# Side-chain swaps in a minibinder against a bacterial DUF192 protein

The target was a bacterial DUF192 domain-containing protein.

Target sequence: MSRFFSGSIAACISLLAFGLPACSAEPRVIISTKSGAERAIHVEIADTPAKRELGLQHRRELGDDRGMLFLFPAEAVQTFWMKNTPISLDMIFIGGDRKIVGIVQQAVPYSTATLSVGAPSQFVLEIKGGLASAKGIEVGNGVRFEGISTEGIKQ

Starting minibinder: NNARLSPGERLRLFRRKVRYLARQLESAYEQYLEMLEEAPGDNEEITDLFIGVLEFVAEQLRQAYEALTAQ

Modelled complex:
């Protein structure tokens, strides 16, 4: 399924009437660090098997405040890889209780070796490699989702 | 007393990291060879991508060595 998101921005204002954060409607993940700082990451959503498999493959650039949030229907030990992925990523594994349970830092581009953190997770956030450390993101940090539906996630 | 890592423990962690990077690089190299076979007209571009992987791994090794020797 092709995704097109190059819509006009001007229409967002009229959609703020109820329940749509339309002008800031981009999905965001907010991480509360130990220092009390909040880190906002604007995400693309991978909520189907096909989107999760594609991930960030072939992406040659990723902004410092951008990422992809993978949504799974249930907690499980999730396995990831860097197949067809030209930039290094940090993979942040998030439990169903919205706490970070593990981080794979600076995954090697193009590696097809499987990666996991050994603990169950229901969400995984991928960001540019090195940014978890630079932003003070650690296991145990709490996570909030804005503009993100976690209902009806396909197996 | 806090638990300090012994020299042996630091070396063990360093060896684990090196072995991990070696396995990751081996897997990336296998994909590089597949990419060359699948797109033979793009050898320069594909090779430049893999050189980037080598440079990335070299930097990770340098950082691992710094961690081994930091105390």
């Amino acid at each position: 399924m092709s995704r097109f998101f190059s819509g006009s921005i001007a229409a967002c204002i009229s959609l703020l009437a109820f329940g749509l954060p339309a002008c800031s409607a981009e999905p965001r993940v907010i991480i509360s660090t130990k220092s009390g700082a909040e880190r906002a990451i604007h995400v693309e959503i991978a909520d189907t098997p096909a989107k999760r498999e594609l991930g960030l493959q072939h992406r040659r650039e990723l902004g410092d405040d951008r990422g992809m949030l993978f949504l799974f229907p249930a907690e499980a030990v999730q396995t990831f890889w860097m197949k067809n992925t030209p930039i290094s990523l940090d993979m942040i594994f998030i439990g169903g209780d919205r706490k970070i349970v593990g981080i794979v830092q600076q995954a090697v581009p193009y590696s097809t070796a499987t990666l996991s953190v050994g603990a169950p997770s229901q969400f995984v956030l991928e960001i540019k490699g090195g940014l978890a450390s630079a932003k003070g993101i650690e296991v145990g940090n709490g996570v909030r989702f804005e503009g993100i539906s976690t209902e009806g996630i396909k197996q | 007393n806090n638990a300090r890592l012994s020299p042996g423990e630091r070396l063990r962690l360093f060896r684990r990291k090196v072995r991990y990077l070696a396995r990751q690089l081996e897997s990336a190299y296998e994909q590089y060879l597949e990419m060359l076979e699948e797109a033979p007209g793009d050898n320069e571009e594909i090779t430049d991508l893999f050189i980037g992987v080598l440079e990335f791994v070299a930097e990770q090794l340098r950082q691992a060595y710094e961690a081994l020797t930091a105390q």

All structures and binding outcomes here were predicted by a computer model, and none was measured.

## Y20F

Tyr20, on the binder's first helix, rested against target Leu115. Swapping it for phenylalanine left predicted affinity about the same. Phe20 kept that contact and also reached target Val104, so the hydroxyl appeared dispensable. The starting design remained the current lead.

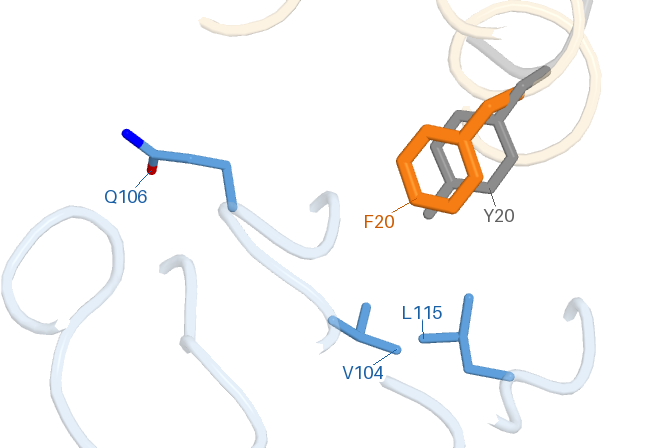
Y20F beside target Val104, Gln106 and Leu115, with the old side chain in gray, the new one in orange and target residues in blue. The close-ups each come from a single predicted structure, whose polar contacts are dashed; the text counts only contacts that most of the models share.

## Q31F and E45W

Binder Gln31, on the first helix, touched target Lys83, Asn84 and Tyr110 and hydrogen-bonded to the backbone and side chain of Asn84. Glu45, on the second helix, grazed target Arg60. Making both aromatic brought a large predicted loss, and the variant was dropped. It could not be placed reliably on the target. Phenylalanine cannot form glutamine's hydrogen bonds, a plausible cause, although neither swap was tested alone.

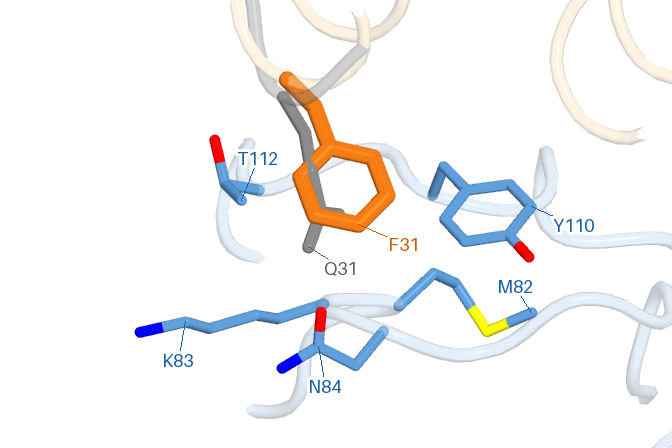
Q31F overlaid on the earlier design's pose, near target Lys83, Asn84 and Tyr110.

## Q31D and F56W

This variant put aspartate at binder Gln31, the partner of target Asn84, and tryptophan at second-helix Phe56, which lay against target Ser88, Gln106, Val108 and Pro109. It was predicted to bind far more weakly and was set aside. No dependable binding geometry emerged. The shorter, charged aspartate may have failed to reach Asn84, and the larger ring may have added to the cost.

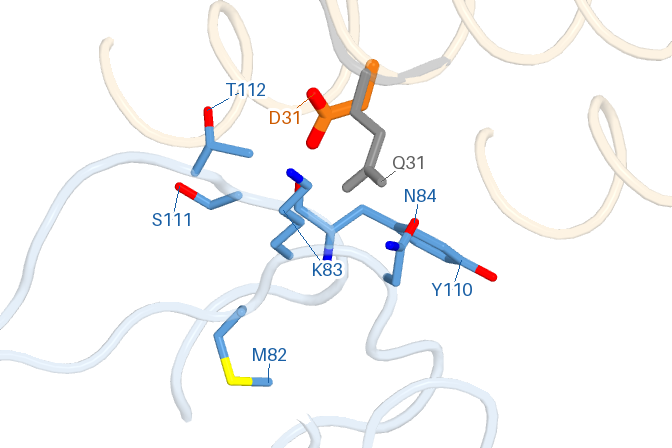
Q31D overlaid on the earlier design's pose, near target Lys83, Asn84 and Tyr110.

## S27G

Ser27, on the binder's first helix, contacted target Ser111, Thr112 and Ala113, hydrogen-bonding to the backbone of the latter two and to the Thr112 side chain. Glycine gave a large predicted gain, and this variant became the current lead.

The Gly27 backbone bonded to both the backbone and side chain of target Thr112. Binder Arg23 gained contact with target Ala113 and hydrogen bonds to Thr114, while binder Ala28 left target Tyr110. Removing the side chain probably let the helix settle closer to this target loop, outweighing glycine's usual cost to helix stability.

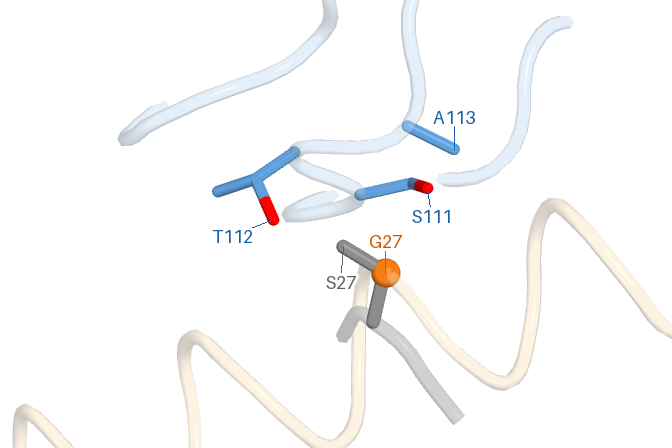
S27G beside target Ser111, Thr112 and Ala113.

## G27W

Binder Gly27, whose backbone bonded to target Thr112, was swapped for tryptophan. Predicted affinity was far lower, so glycine stayed. Trp27 touched target Ser111, Thr112 and Ala113 but lacked the backbone bonds. Despite some new contacts nearby, binder Tyr20 lost target Leu115, and binder Arg23 lost target Ala113 and the Thr114 backbone. The bulky ring likely wedged the helix away from the loop.

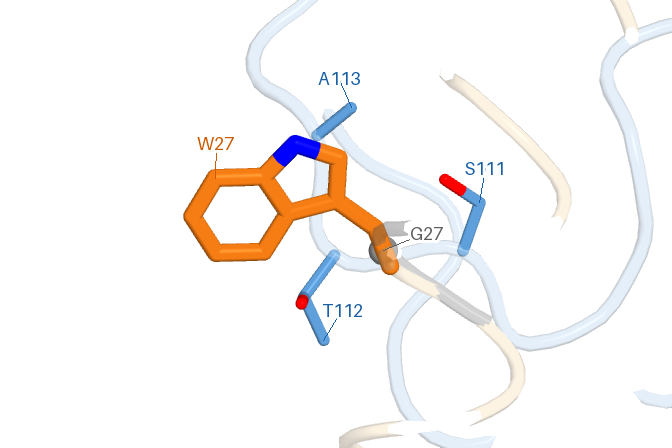
G27W beside target Ser111, Thr112 and Ala113.

## F56W

Binder Phe56, seated against target Ser88, Gln106, Val108 and Pro109, was now changed to tryptophan alone. The result was a predicted loss, and the swap was not kept. Trp56 met the same residues, but binder Gln60 lost its contact with target Gln106. The larger ring seemed to disturb a neighbor without finding new partners.

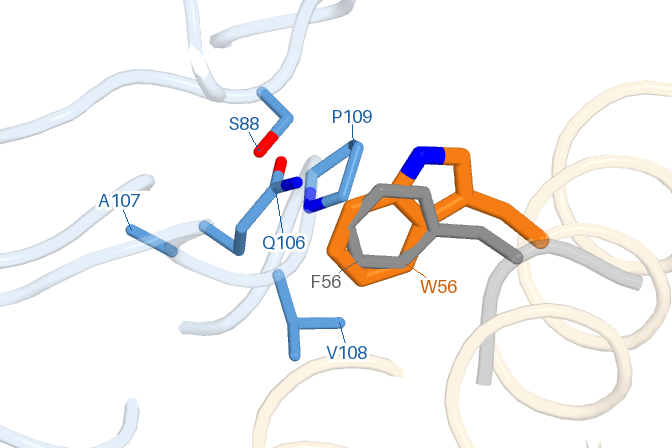
F56W among target Ser88, Gln106, Val108 and Pro109.

## Y20F with Gly27 in place

The swap of binder Tyr20, which leaned on target Leu115, was repeated in the current lead. This time the variant was predicted to bind more tightly, and it was carried forward. Phe20 again added target Val104, while binder Gln24 traded a side-chain hydrogen bond to target Ser111 for one to the Val108 backbone. A fully nonpolar ring plausibly suited this hydrophobic patch, with a benefit that may have depended on how Gly27 seated the helix.

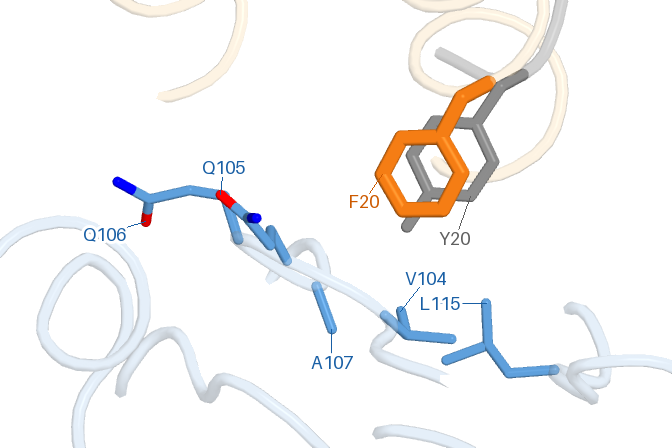
Y20F near target Val104, Gln105, Gln106 and Leu115.

## Q24Y and Q31Y

Both of these first-helix glutamines became tyrosine. Binder Gln24 had touched target Val108, Ser111 and Leu115 and bonded to the Val108 backbone, while binder Gln31 had bonded to target Asn84. A large predicted loss followed, and the current lead stood. The modelled placement was too uncertain to give contacts. The rings may have been too large for sites where slender amides reached the target backbone.

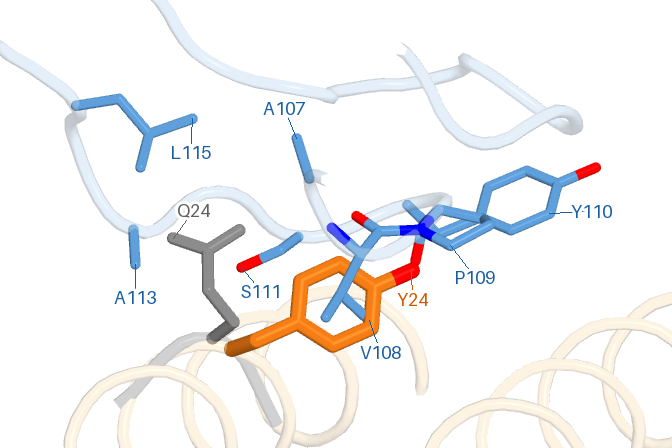
Q24Y overlaid on the earlier design's pose, near target Val108, Ser111 and Leu115.

## F20R and F56D

Charged residues replaced binder Phe20, which covered target Val104 and Leu115, and binder Phe56, which covered the target patch around Val108 and Pro109. The variant was predicted to bind much more weakly and was discarded. Its position on the target was unresolved. Charges are costly to bury against nonpolar surfaces, which could explain the loss at either site.

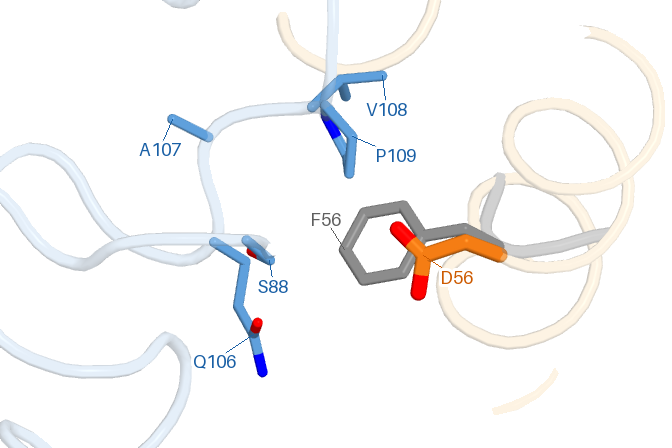
F56D overlaid on the earlier design's pose, near target Ser88, Gln106, Val108 and Pro109.

## Q60F

Gln60, on the binder's second helix, lay against target Gln106. With phenylalanine there, predicted affinity was lower, and glutamine was retained. Phe60 touched the same residue, so the contacts did not explain the loss, though a polar side chain may be the better match for that amide.

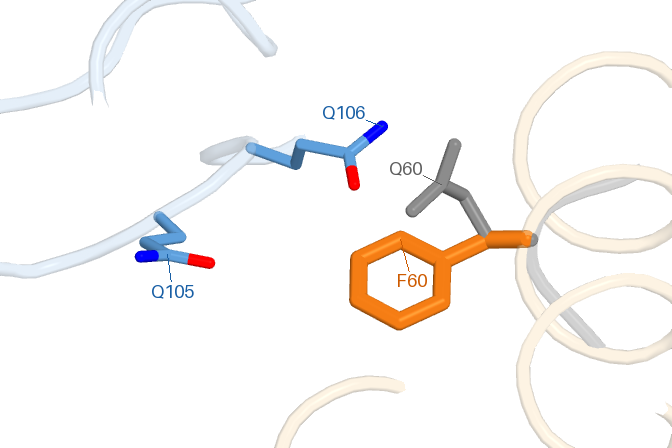
Q60F beside target Gln105 and Gln106.

## F20W and Q24I

Binder Phe20, next to target Val104 and Leu115, became tryptophan, and binder Gln24, bonded to the target Val108 backbone, became isoleucine. Together they produced a large predicted loss, and neither was kept. The model found no trustworthy arrangement for the complex. Isoleucine's side chain cannot hydrogen-bond and tryptophan may have crowded its site, but their effects could not be separated.

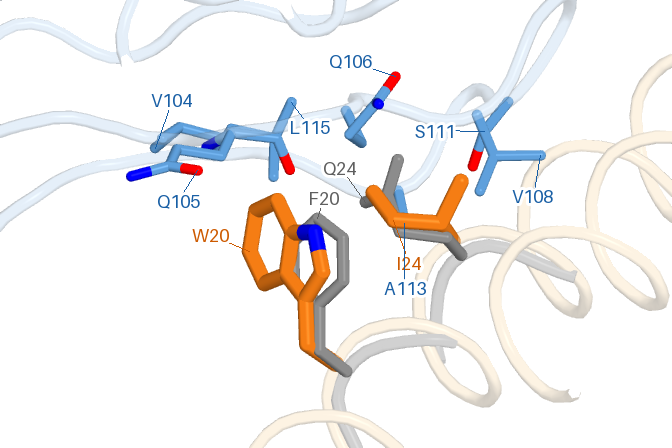
F20W and Q24I overlaid on the earlier design's pose, near target Val104, Val108, Ser111 and Leu115.

## R23T

Arg23, on the binder's first helix, touched target Ala113 and hydrogen-bonded to Thr114. Threonine made no appreciable difference to predicted binding, and the current lead was unchanged. Thr23 only brushed target Ser111 and Ala113, suggesting that the arginine's hydrogen bonds had been worth little overall.

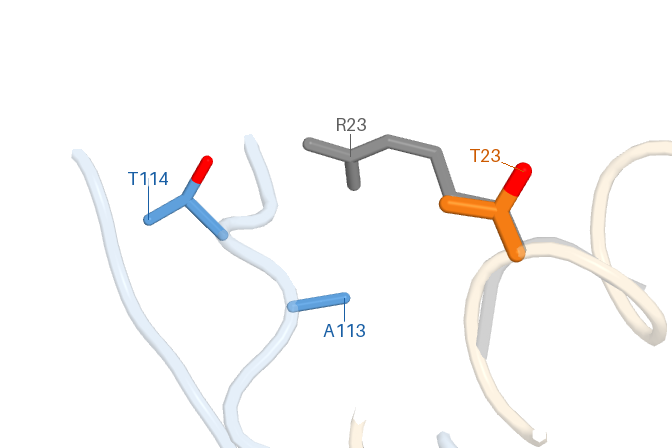
R23T beside target Ala113 and Thr114.

## K17R and E30Q

On the binder's first helix, Lys17 skimmed target Gln105 and Gln106, and Glu30 hydrogen-bonded to target Thr112. Predicted affinity held roughly level when they became arginine and glutamine, so the swaps were not adopted. Arg17 bonded to the target Gln105 backbone, but Gln30 lost the Thr112 bond, and binder Gln24 lost its bond to target Val108. These changes may have offset one another.

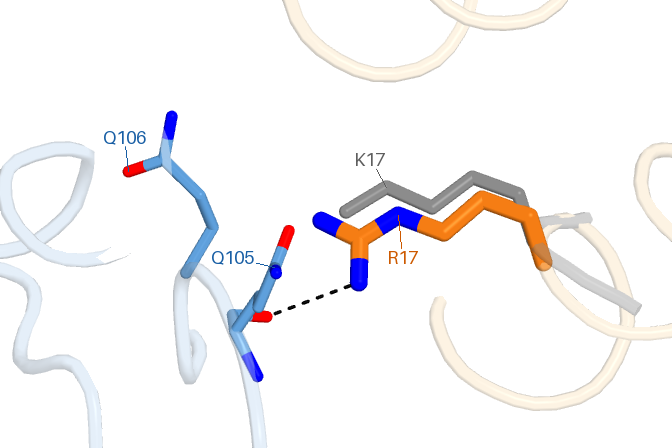
K17R beside target Gln105 and Gln106.

## R4D and N43A

Neither Arg4, in a binder loop, nor Asn43, on the second helix, made lasting contact with the target. With aspartate and alanine in their places, predicted affinity was higher, and the variant became the current lead. The new residues had no persistent target contacts either, and binder Val53 lost target Tyr110, so the contacts left the gain unexplained. Altered overall charge or alanine's preference for helices might have contributed, but neither swap was isolated.

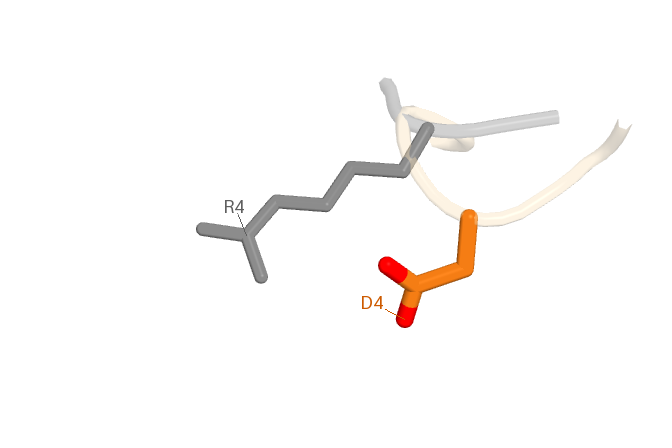
R4D, with no target residue near enough to be drawn.

## E34Q and V53Y

Binder Glu34, on the first helix, had marginal contact with target Lys83, and Val53, on the second, sat against target Pro109. Swapping them for glutamine and tyrosine led to a large predicted loss, and both were dropped. The complex could not be modelled with confidence. Crowding by tyrosine seemed a likelier cause than the conservative swap at the edge, though this was not tested.

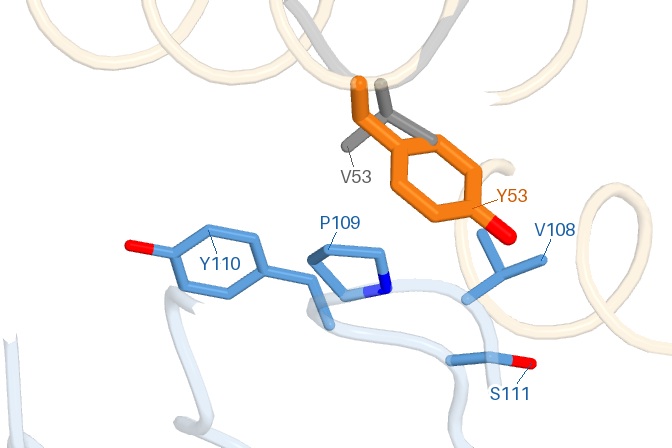
V53Y overlaid on the earlier design's pose, near target Val108, Pro109 and Tyr110.

## G27S and F56D

Binder Gly27, bonded to target Thr112, reverted to serine, while binder Phe56, on the target patch around Val108 and Pro109, became aspartate. Predicted affinity fell far below that of the current lead, which was retained. Ser27 resumed its original contacts in place of the backbone-to-backbone bond, and binder Arg23 and Glu30 lost bonds to the side chains of target Thr114 and Thr112, respectively. Asp56 scarcely reached its patch. Both swaps probably contributed.

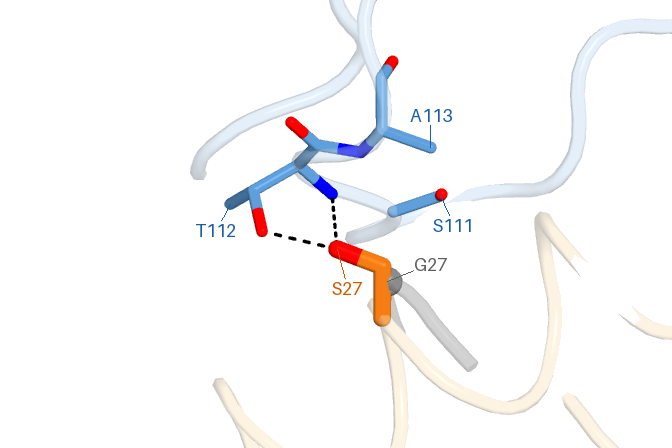
G27S beside target Ser111, Thr112 and Ala113.

## G27S and L49F

Serine again replaced binder Gly27 opposite target Thr112, now with phenylalanine at second-helix Leu49, which had lightly touched target Tyr110. This variant was also predicted to bind far more weakly and was not kept. Phe49 made fuller contact with Tyr110, but the backbone-to-backbone bond to Thr112 disappeared, and binder Arg23 lost target Ala113 and Thr114. Given the earlier effect of S27G alone, serine was the likely main cause.

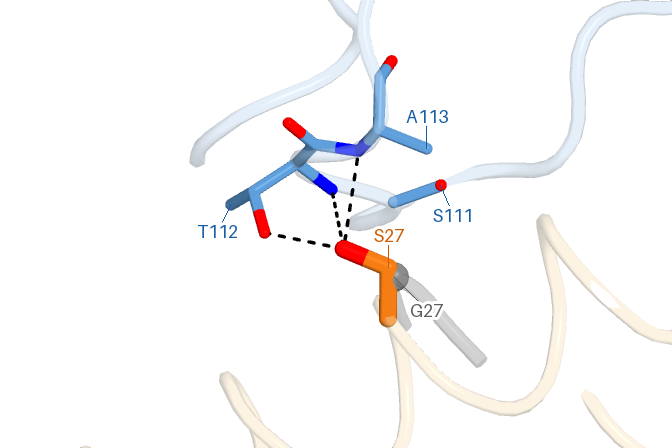
G27S facing target Ser111, Thr112 and Ala113.

## E30R

This swap reversed the charge of binder Glu30, which hydrogen-bonded to target Thr112. Predicted binding was essentially unchanged, and glutamate stayed. Arg30 only grazed target Thr112 and Ala113, while binder Gln31 gained contact with Thr112 and binder Gln24 lost its bond to target Val108. Neither the charge nor the hydrogen bond at position 30 appeared essential.

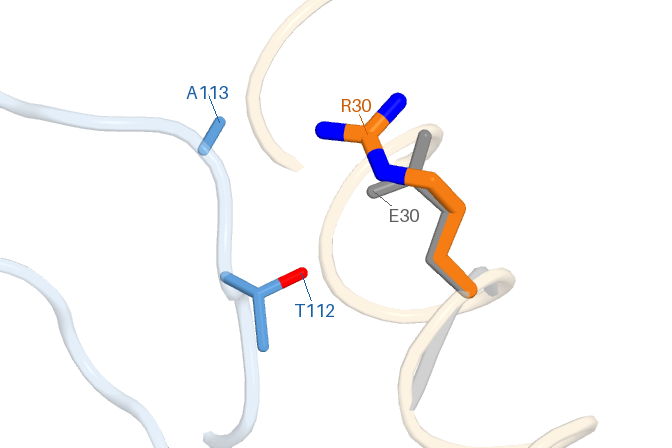
E30R beside target Thr112 and Ala113.

## A28L

Ala28, on the binder's first helix, rested against target Ser111. Enlarging it to leucine gave a predicted loss, so alanine was kept. Leu28 reached target Tyr110, but binder Gly27 lost its bond to the target Thr112 backbone, and binder Glu30 also lost its bond to Thr112. The added bulk probably held the helix off the loop.

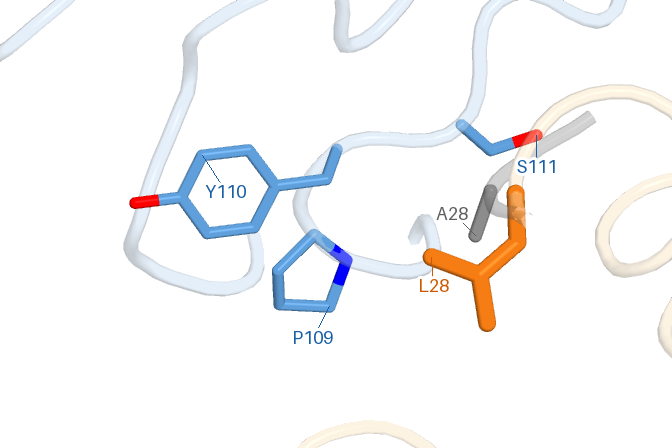
A28L beside target Pro109, Tyr110 and Ser111.

## R4D, Y20F, S27G and N43A combined

The best design overall carried these four swaps. It was predicted to bind far more tightly than the starting design, and its interface was modelled with confidence.

Final minibinder: NNADLSPGERLRLFRRKVRFLARQLEGAYEQYLEMLEEAPGDAEEITDLFIGVLEFVAEQLRQAYEALTAQ

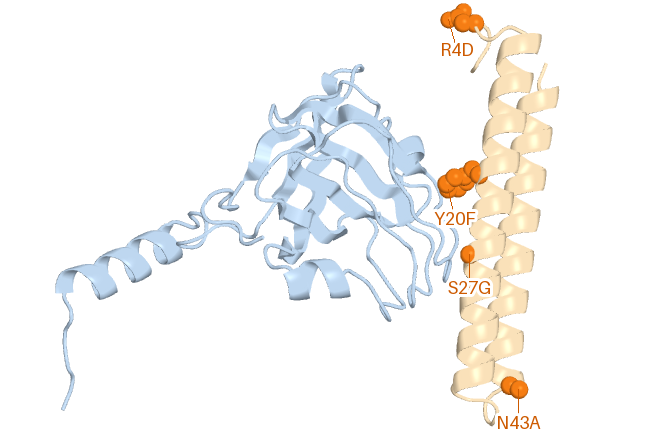
The whole final complex, with the target in pale blue, the binder in pale orange and side chains that differ from the start as orange spheres.

The predictions favored a first helix lying close against the target loop around Thr112. That called for glycine at binder position 27, bonding backbone to backbone, and a small residue such as alanine at 28. Phenylalanine was preferred at binder position 20, over target Val104 and Leu115, and at 56, over target Val108 and Pro109. Binder Gln24 and Gln31 supplied hydrogen bonds to target Val108 and Asn84, and the compact binder Val53 fitted against target Pro109, although support for these three came only from paired swaps. Glutamine also suited binder position 60, whereas positions 17, 23 and 30 tolerated the swaps tried.

The predictions argued against side chains at binder position 27, extra bulk at 28 or 56, and phenylalanine at 60. With less certainty, they also disfavored charges at 20 or 56, a large ring at 53, and removal of the amides at 24 and 31.